# Side-chain changes in a minibinder against a clostridial HAD family hydrolase

The target is a HAD family hydrolase from Clostridia, possibly one domain of the full protein. The binder is a helical miniprotein of 84 residues.

Target sequence: MKIKAAVFDLDHTLFDRYATLRIVAGDFRKFFEISEGVTDEFIARELIWADKQYVHFGWEKIHAHLVGKGIFANPPSFEEYRDFLLGRFHCYAVPFPFTRPMLLELREKGIKTGLITNGSHELQYKKLAMVGIDDCFDSIIATRDIGVHKPERGPFDIMSARLGLKNSECLYIGDNPLNDVEASRRAGYIPVWIRTTGVWCYPEYEKPELQADTVEEIPAIIEKLNSTGGR

Starting binder: GDAELLAYEAKLGAQGEDFITTEENIKLLQLRIGRQERKYAALAAAPDAGSDDGKKAQAKTLDQIEQREEQLQMFQDLAVLQAQ

In silico complex, binder last:
Amino acid sequence: MKIKAAVFDLDHTLFDRYATLRIVAGDFRKFFEISEGVTDEFIARELIWADKQYVHFGWEKIHAHLVGKGIFANPPSFEEYRDFLLGRFHCYAVPFPFTRPMLLELREKGIKTGLITNGSHELQYKKLAMVGIDDCFDSIIATRDIGVHKPERGPFDIMSARLGLKNSECLYIGDNPLNDVEASRRAGYIPVWIRTTGVWCYPEYEKPELQADTVEEIPAIIEKLNSTGGR
Amino acid sequence: GDAELLAYEAKLGAQGEDFITTEENIKLLQLRIGRQERKYAALAAAPDAGSDDGKKAQAKTLDQIEQREEQLQMFQDLAVLQAQ
């Protein structure tokens, strides 16, 4: 077996989510009434901790956690909190220093690159431009453009067809146990779990053999797989 | 597998995980628990249920159910708080 493509998720995978959340946390005081004695560092630590626990369950539990920690002197409604977040994430996508060099290394080695991201064209392309990687992919799918979404198999089948490859020749790299790992495995891709949160919140699915802390490791993983399978 | 669960997972994927509500999490977890309970019942009824492997599979499945029940309780508690 020979790996010919690396296909990536965007969110939690290709940019530094926790550096981004620290910047977002620093904006809390500008938009919300913060309790006396609460520091920006305390806000950031609580936001990041809650994100690691709950992000795959949505923002409502994260908001409730922050309210319960006494961060807000006048707690915002969830709707106010959500509107604040929607206005901030695309402004602060902090790149990893290695993401662009890693993608360019794959290109130099003849490995095709793809991106599959659940979401709208507008929001996801803003994040790609902010991170400086919008020109690093052979094909990009923002799933609202095609009307089928992860964990459905359709996005994976469309991607491999666009790349001119079999699903079994493609890695899929992401952090979400259902949408990225299990869904790509079901579609016949080879999954790589990025341990961004470090939390495997779907105990009924098996963790994949291939795992990494960050995408910086992906070229080495491919080289090892291709050396073993290629001879 | 479970057609209702797969359809609901697809719906939530289309919506985006950031936007999953507390009530949607409750329904998703109930569907997940139901599937795992059916798996447990099938393992318990299998010819090899009493073997070492059969007992291991049953215990693993029960542990998975317990983890999901803890998550379900967490979101049910959140729903009560939100209603106040």

The target's site includes a stretch from Tyr54 to Lys61, loops bearing Asn118, His149 and Asn176, and a loop from Cys201 to Tyr205. All structures and binding outcomes here are computed predictions, not measurements. Each mutant is compared with the parent, the best design so far.

## The helices and the first loop

E9Q/R68E/Q71N is strongly disfavored by the calculation. No reliable pose emerges. In the parent, binder Arg68 in helix 3 forms a salt bridge with target Glu204 and a hydrogen bond to the Cys201 backbone. Glutamate there may repel Glu204, though the other changes could contribute.

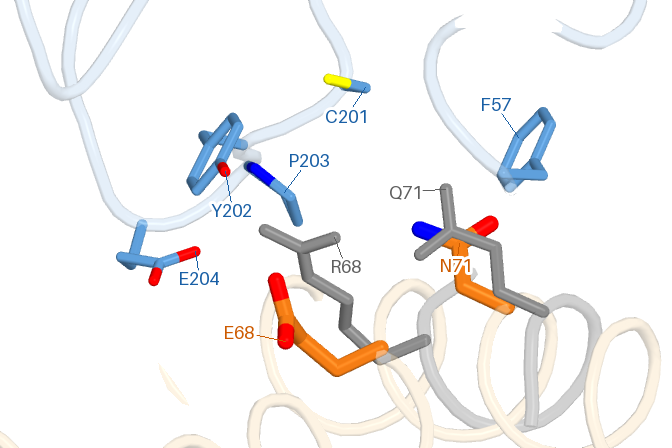
R68E and Q71N near target Phe57 and Cys201 to Glu204, with old side chains gray, new ones orange and target residues blue. The close-ups each come from a single predicted structure, whose polar contacts are dashed; only those that persist from model to model count as bonds in the text.

L6V/R32W/Q64M comes out level in the prediction. Binder Trp32 rests against target Glu204, which arginine only grazed, while Met64 trades a hydrogen bond to the target's Pro203 backbone for packing on Pro203 and Glu204. Val6 makes no lasting contact. Binder Asp18 loses its backbone bond to target Trp59, perhaps offsetting the added packing.

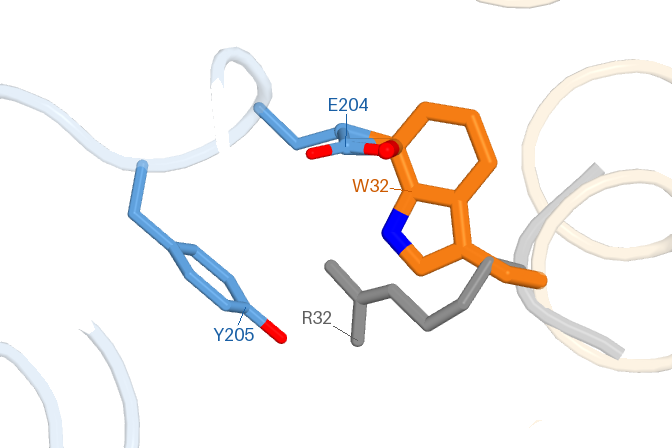
R32W beside target Glu204 and Tyr205.

D18E/T22L/N25L is predicted to diminish binding. Binder Glu18, in the first loop, still touches target Trp59 but lacks aspartate's hydrogen bonds to it. In helix 2, leucines cannot supply the side-chain bonds that Thr22 made to target Glu60 and Asn25 to the Phe57 backbone. This edge of the target seems to prefer short polar partners.

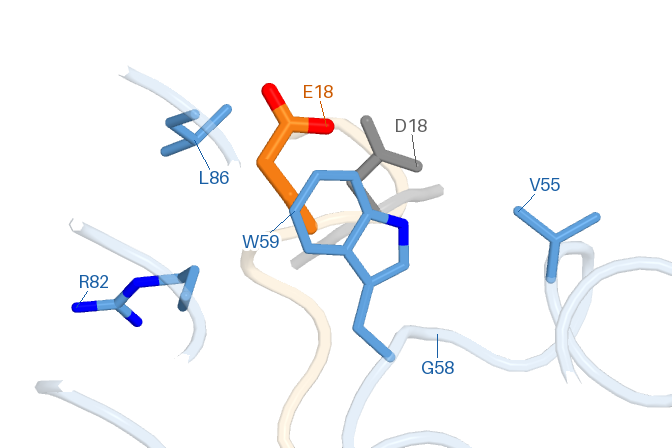
D18E near target Trp59, Arg82 and Leu86.

For N25D/R68G/M74Q, the predicted effect is neutral. Binder Gly68 gives up all of arginine's contacts, and Asp25 loses the bond to target Phe57. In exchange, Asp25 pairs with target Lys61, Gln74 bonds to target Tyr54, and binder Arg32 reaches the target's Cys201 backbone. Arg68 appears dispensable when other contacts compensate.

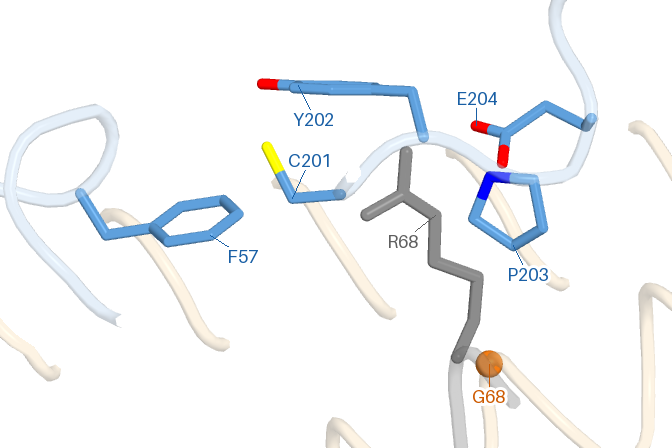
R68G beside target Phe57 and Cys201 to Glu204.

Q64K/Q71R/Q82M comes out far behind in the prediction. Its placement is uncertain, so contacts cannot explain the result. The parent's Gln64 bonds to the target's Pro203 backbone and its Gln82 to target Glu60, a bond methionine cannot make.

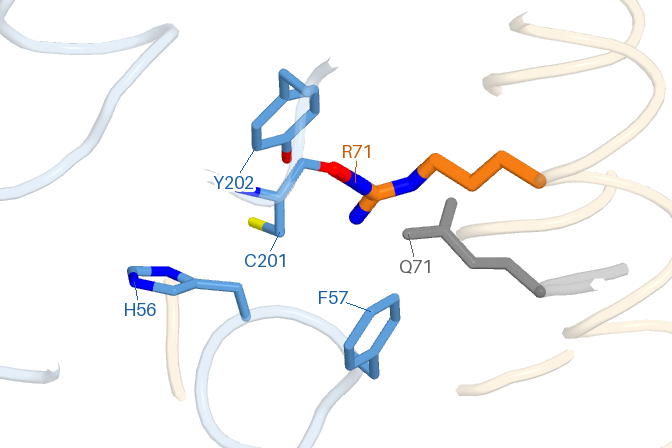
Q71R near target His56, Phe57, Cys201 and Tyr202.

## Helix 1 and the loop that follows

E9Q/G13F/E17D is predicted to diminish binding sharply. Binder Gly13 had a backbone hydrogen bond to target Asn118, whereas Phe13 lies against Pro151, Leu178 and Asn179 without it. The shorter Asp17 keeps target Asn176 but loses His56, and Gln9 only brushes target Leu178. The bulky ring may hold helix 1 away from the surface.

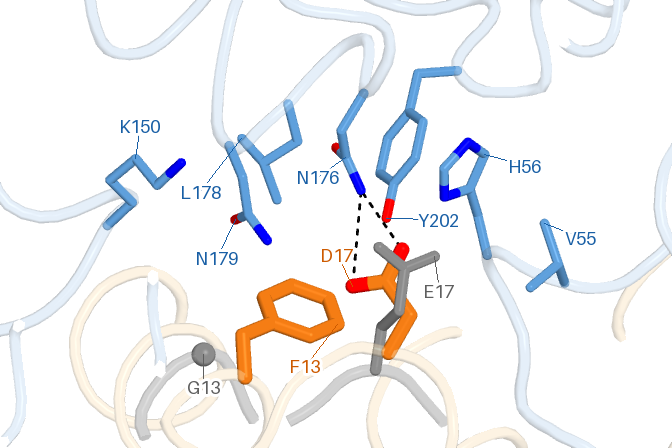
E17D and G13F near target His56, Asn176, Leu178 and Asn179.

The calculation strongly disfavors D18W/F19M/N25I. The complex has no dependable pose. These changes remove the binder side chains that bond to target Trp59 and Phe57, along with the Phe19 ring lying against target Trp59, Arg82 and Leu86. Their separate costs are unknown.

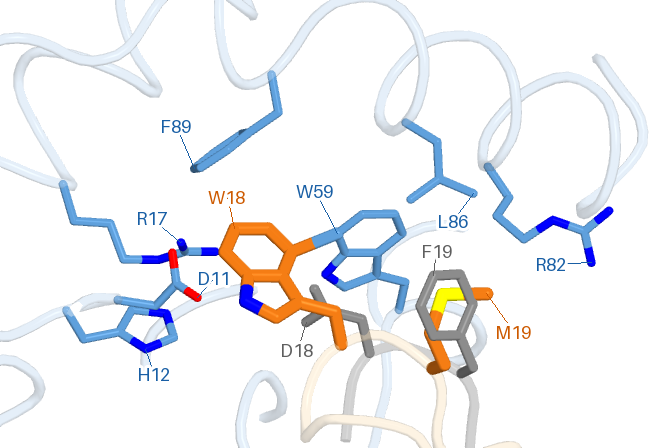
D18W and F19M near target Trp59, Arg82 and Leu86.

For E9Q/A14Q/E17K, the predicted effect is strongly negative. The binder cannot be placed with confidence. Lysine cannot accept hydrogen bonds as binder Glu17 can from target His56 and Asn176, and glutamine may be too large where binder Ala14 meets target His149.

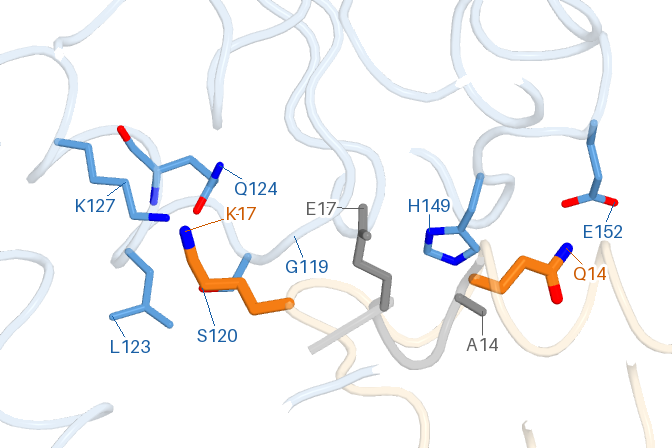
E17K and A14Q, overlaid on the parent's pose, near target Gly119, His149 and Glu152.

E17Q/K27E/Q64N is favored by the calculation and becomes the parent. Binder Gln17 keeps the bonds to target His56 and Asn176, and adds packing and a backbone bond at Val55. An amide can donate as well as accept, which plausibly explains the new bond. Binder Asn64 lies on target Pro203 and Glu204 without the old hydrogen bond, and position 27 stays off the interface. Elsewhere, binder Glu9 pairs with target Arg186 and Gln71 bonds to the target's Cys201 backbone. No change can be credited alone.

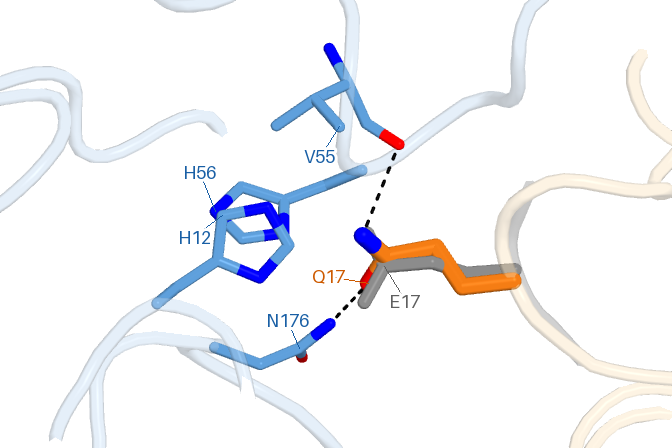
E17Q among target His12, Val55, His56 and Asn176.

E9Q/A14Q/T21Y falls far behind this parent in the prediction. No trustworthy pose is found. Binder Gln9 cannot keep the salt bridge to target Arg186, and Tyr21 adds bulk to the loop near target Glu60. A14Q recurs in a large loss, again suggesting crowding at target His149.

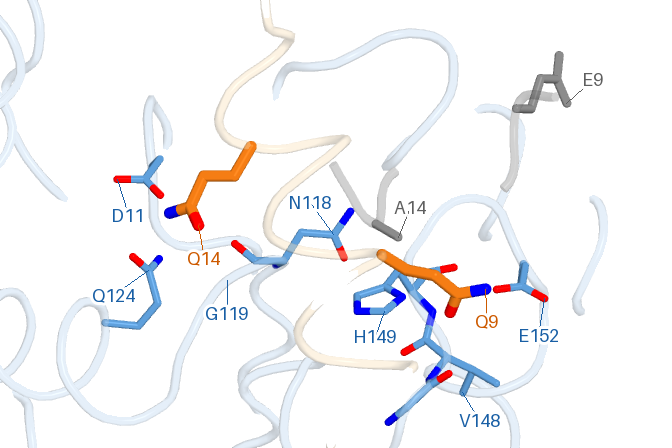
E9Q and A14Q, overlaid on the parent's pose, near target Asn118, His149 and Glu152.

## Contacts across the helical bundle

N25E/Q36M/L78F is strongly disfavored by the calculation. Binder Glu25 still touches target Phe57 but loses the bond to its backbone. Met36 packs against target Glu204, and Phe78 spreads from target Lys61 onto Glu60 and Ala64. Meanwhile, binder Asp18 loses its backbone bond to target Trp59, and Met74 leaves target Tyr54. The larger side chains may unseat their neighbors.

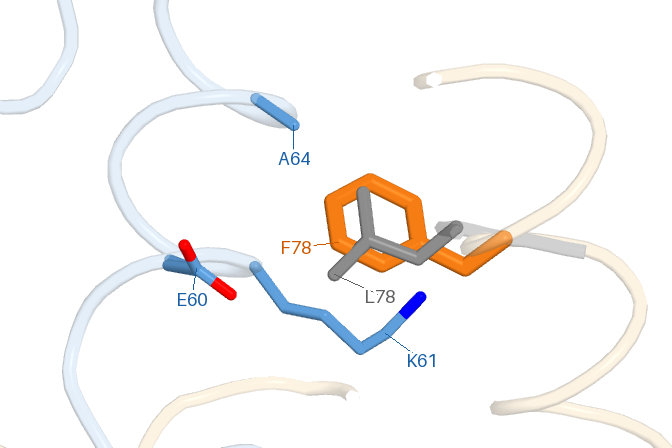
L78F against target Glu60, Lys61 and Ala64.

L6D/A10H/N25M is predicted to diminish binding greatly. The pose is too uncertain to read. Histidine may crowd the spot where binder Ala10 meets target Glu152, and Met25 cannot reproduce asparagine's bond to the target's Phe57 backbone.

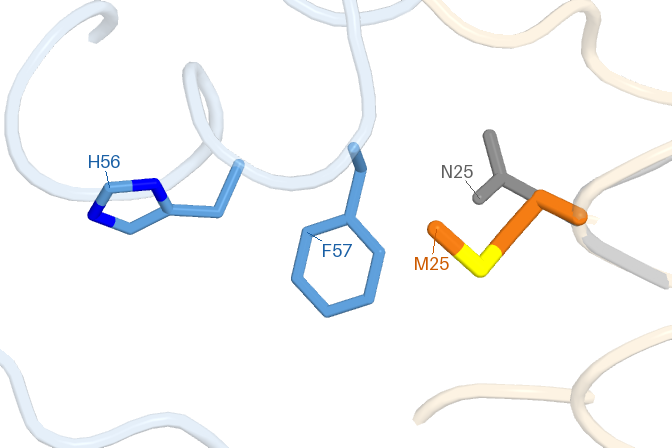
N25M, overlaid on the parent's pose, beside target His56 and Phe57.

E9Q/L28A/R68L comes out ahead in the prediction and is carried forward as the parent. Binder Gln9 loses the salt bridge to target Arg186 but stays on Leu178 and bonded to Tyr205. Binder Leu68 packs on target Pro203 and Glu204, a nonpolar side chain suiting the proline ring, while binder Arg32 takes over the bond to the target's Cys201 backbone. Position 28 has no lasting contact either way. E9Q is evidently tolerable here, which points toward its companion changes in the earlier losses.

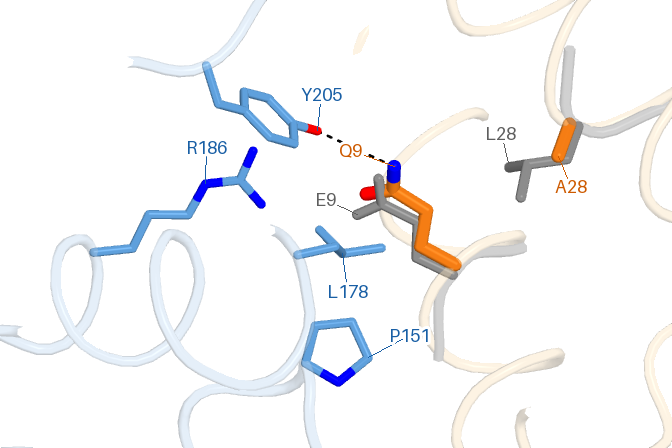
E9Q and L28A, with target Pro151, Leu178, Arg186 and Tyr205.

## The first loop and its flanking helices

For A14I/D18N/F19W, the predicted effect is large and negative. Binder Asn18 touches target Trp59 without aspartate's hydrogen bonds, so similar size seems insufficient. Trp19 meets target Arg82 instead of Leu86, and Ile14 stays on target His149. Binder Gln17 also loses target Val55, suggesting that the loop shifts.

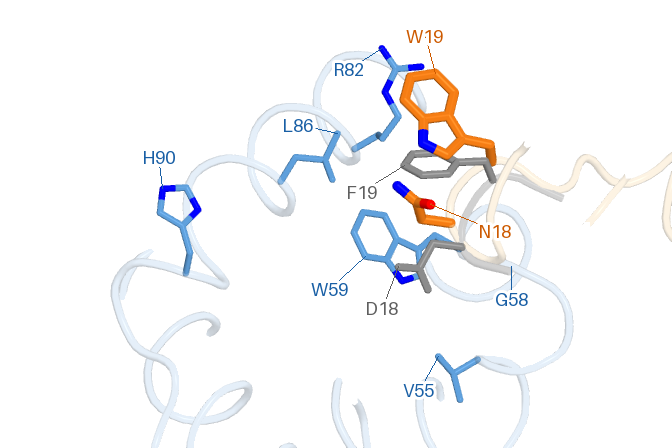
D18N and F19W near target Trp59, Arg82 and Leu86.

D18L/R35Y/F75L comes out behind in the prediction. Binder Leu18 lies against target Trp59 and Leu86 but forms no hydrogen bond, and Gln17 loses its bond to target His56. Tyr35 removes a positive charge near target Arg186 yet finds no steady partner, while Leu75 remains on target Phe57. Hydrophobic contact apparently does not replace the loop's polar bonds.

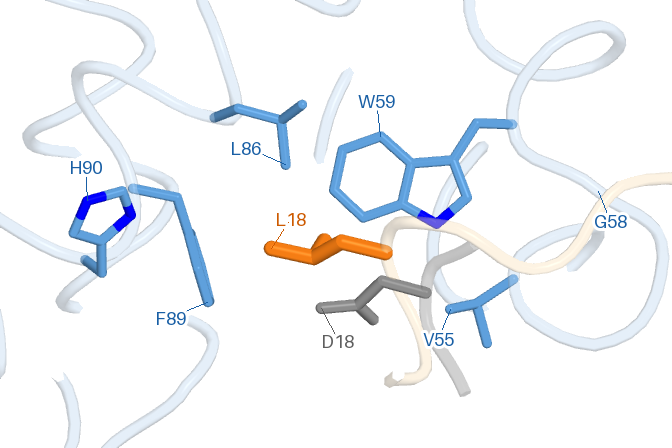
D18L near target Trp59, Leu86 and Phe89.

A14N/R35W/Q36H is disfavored by the calculation. Binder Asn14 adds hydrogen bonds to target His149 and Arg144, Trp35 makes no lasting contact, and His36 stays on target Glu204. However, binder Gln9 loses its bond to target Tyr205, Gln17 its packing on Val55, and Asn64 its packing on Pro203. The local gain may come at the expense of the wider fit.

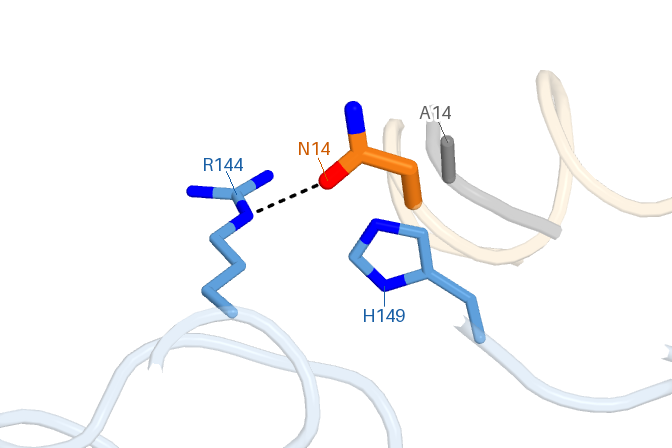
A14N beside target Arg144 and His149.

## What this target wants from a binder

The best design combines E17Q/K27E/Q64N with E9Q/L28A/R68L. It comes out far ahead of the start in the prediction, with a confidently modelled interface.

Final binder: GDAELLAYQAKLGAQGQDFITTEENIEALQLRIGRQERKYAALAAAPDAGSDDGKKAQAKTLDNIEQLEEQLQMFQDLAVLQAQ

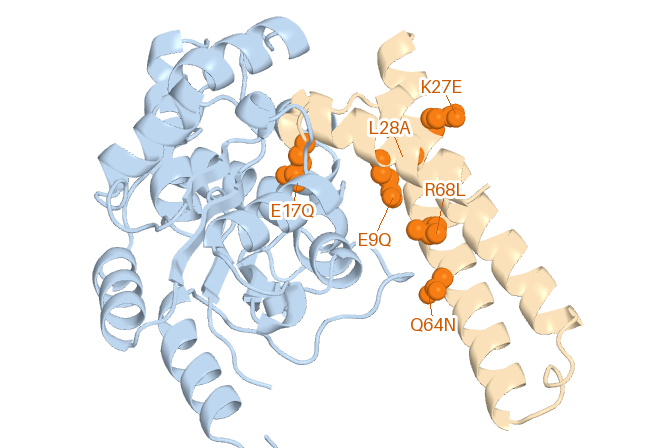
The final complex, with the target pale blue, the binder pale orange and side chains that differ from the start as orange spheres.

The predictions favor a polar binder loop, with Gln17 bonding to target Val55, His56 and Asn176, and Asp18 to target Trp59. Every mutant replacing Asp18 falls behind, although each carries other changes. In helix 2, they favor short polar side chains: Thr22 for target Glu60 and Asn25 for the target's Phe57 backbone, with Asp25 tolerated in one combination.

In helix 1, the favored pattern is small residues at Ala10, Gly13 and Ala14, facing target Glu152, Asn118 and His149, with Gln9 on target Leu178. The target's Cys201 to Glu204 loop accepts packing from binder Asn64 and Leu68 and backbone bonds from Arg32 and Gln71. Binder Met74, Phe75 and Leu78 cover target Tyr54, Phe57 and Lys61.

The calculations argue against bulk at binder positions 10, 13, 14 and 78, lysine or aspartate at 17, glutamate at 68, and hydrophobic replacements at 18, 22 and 25. Each of these preferences is inferred from changes made in combination.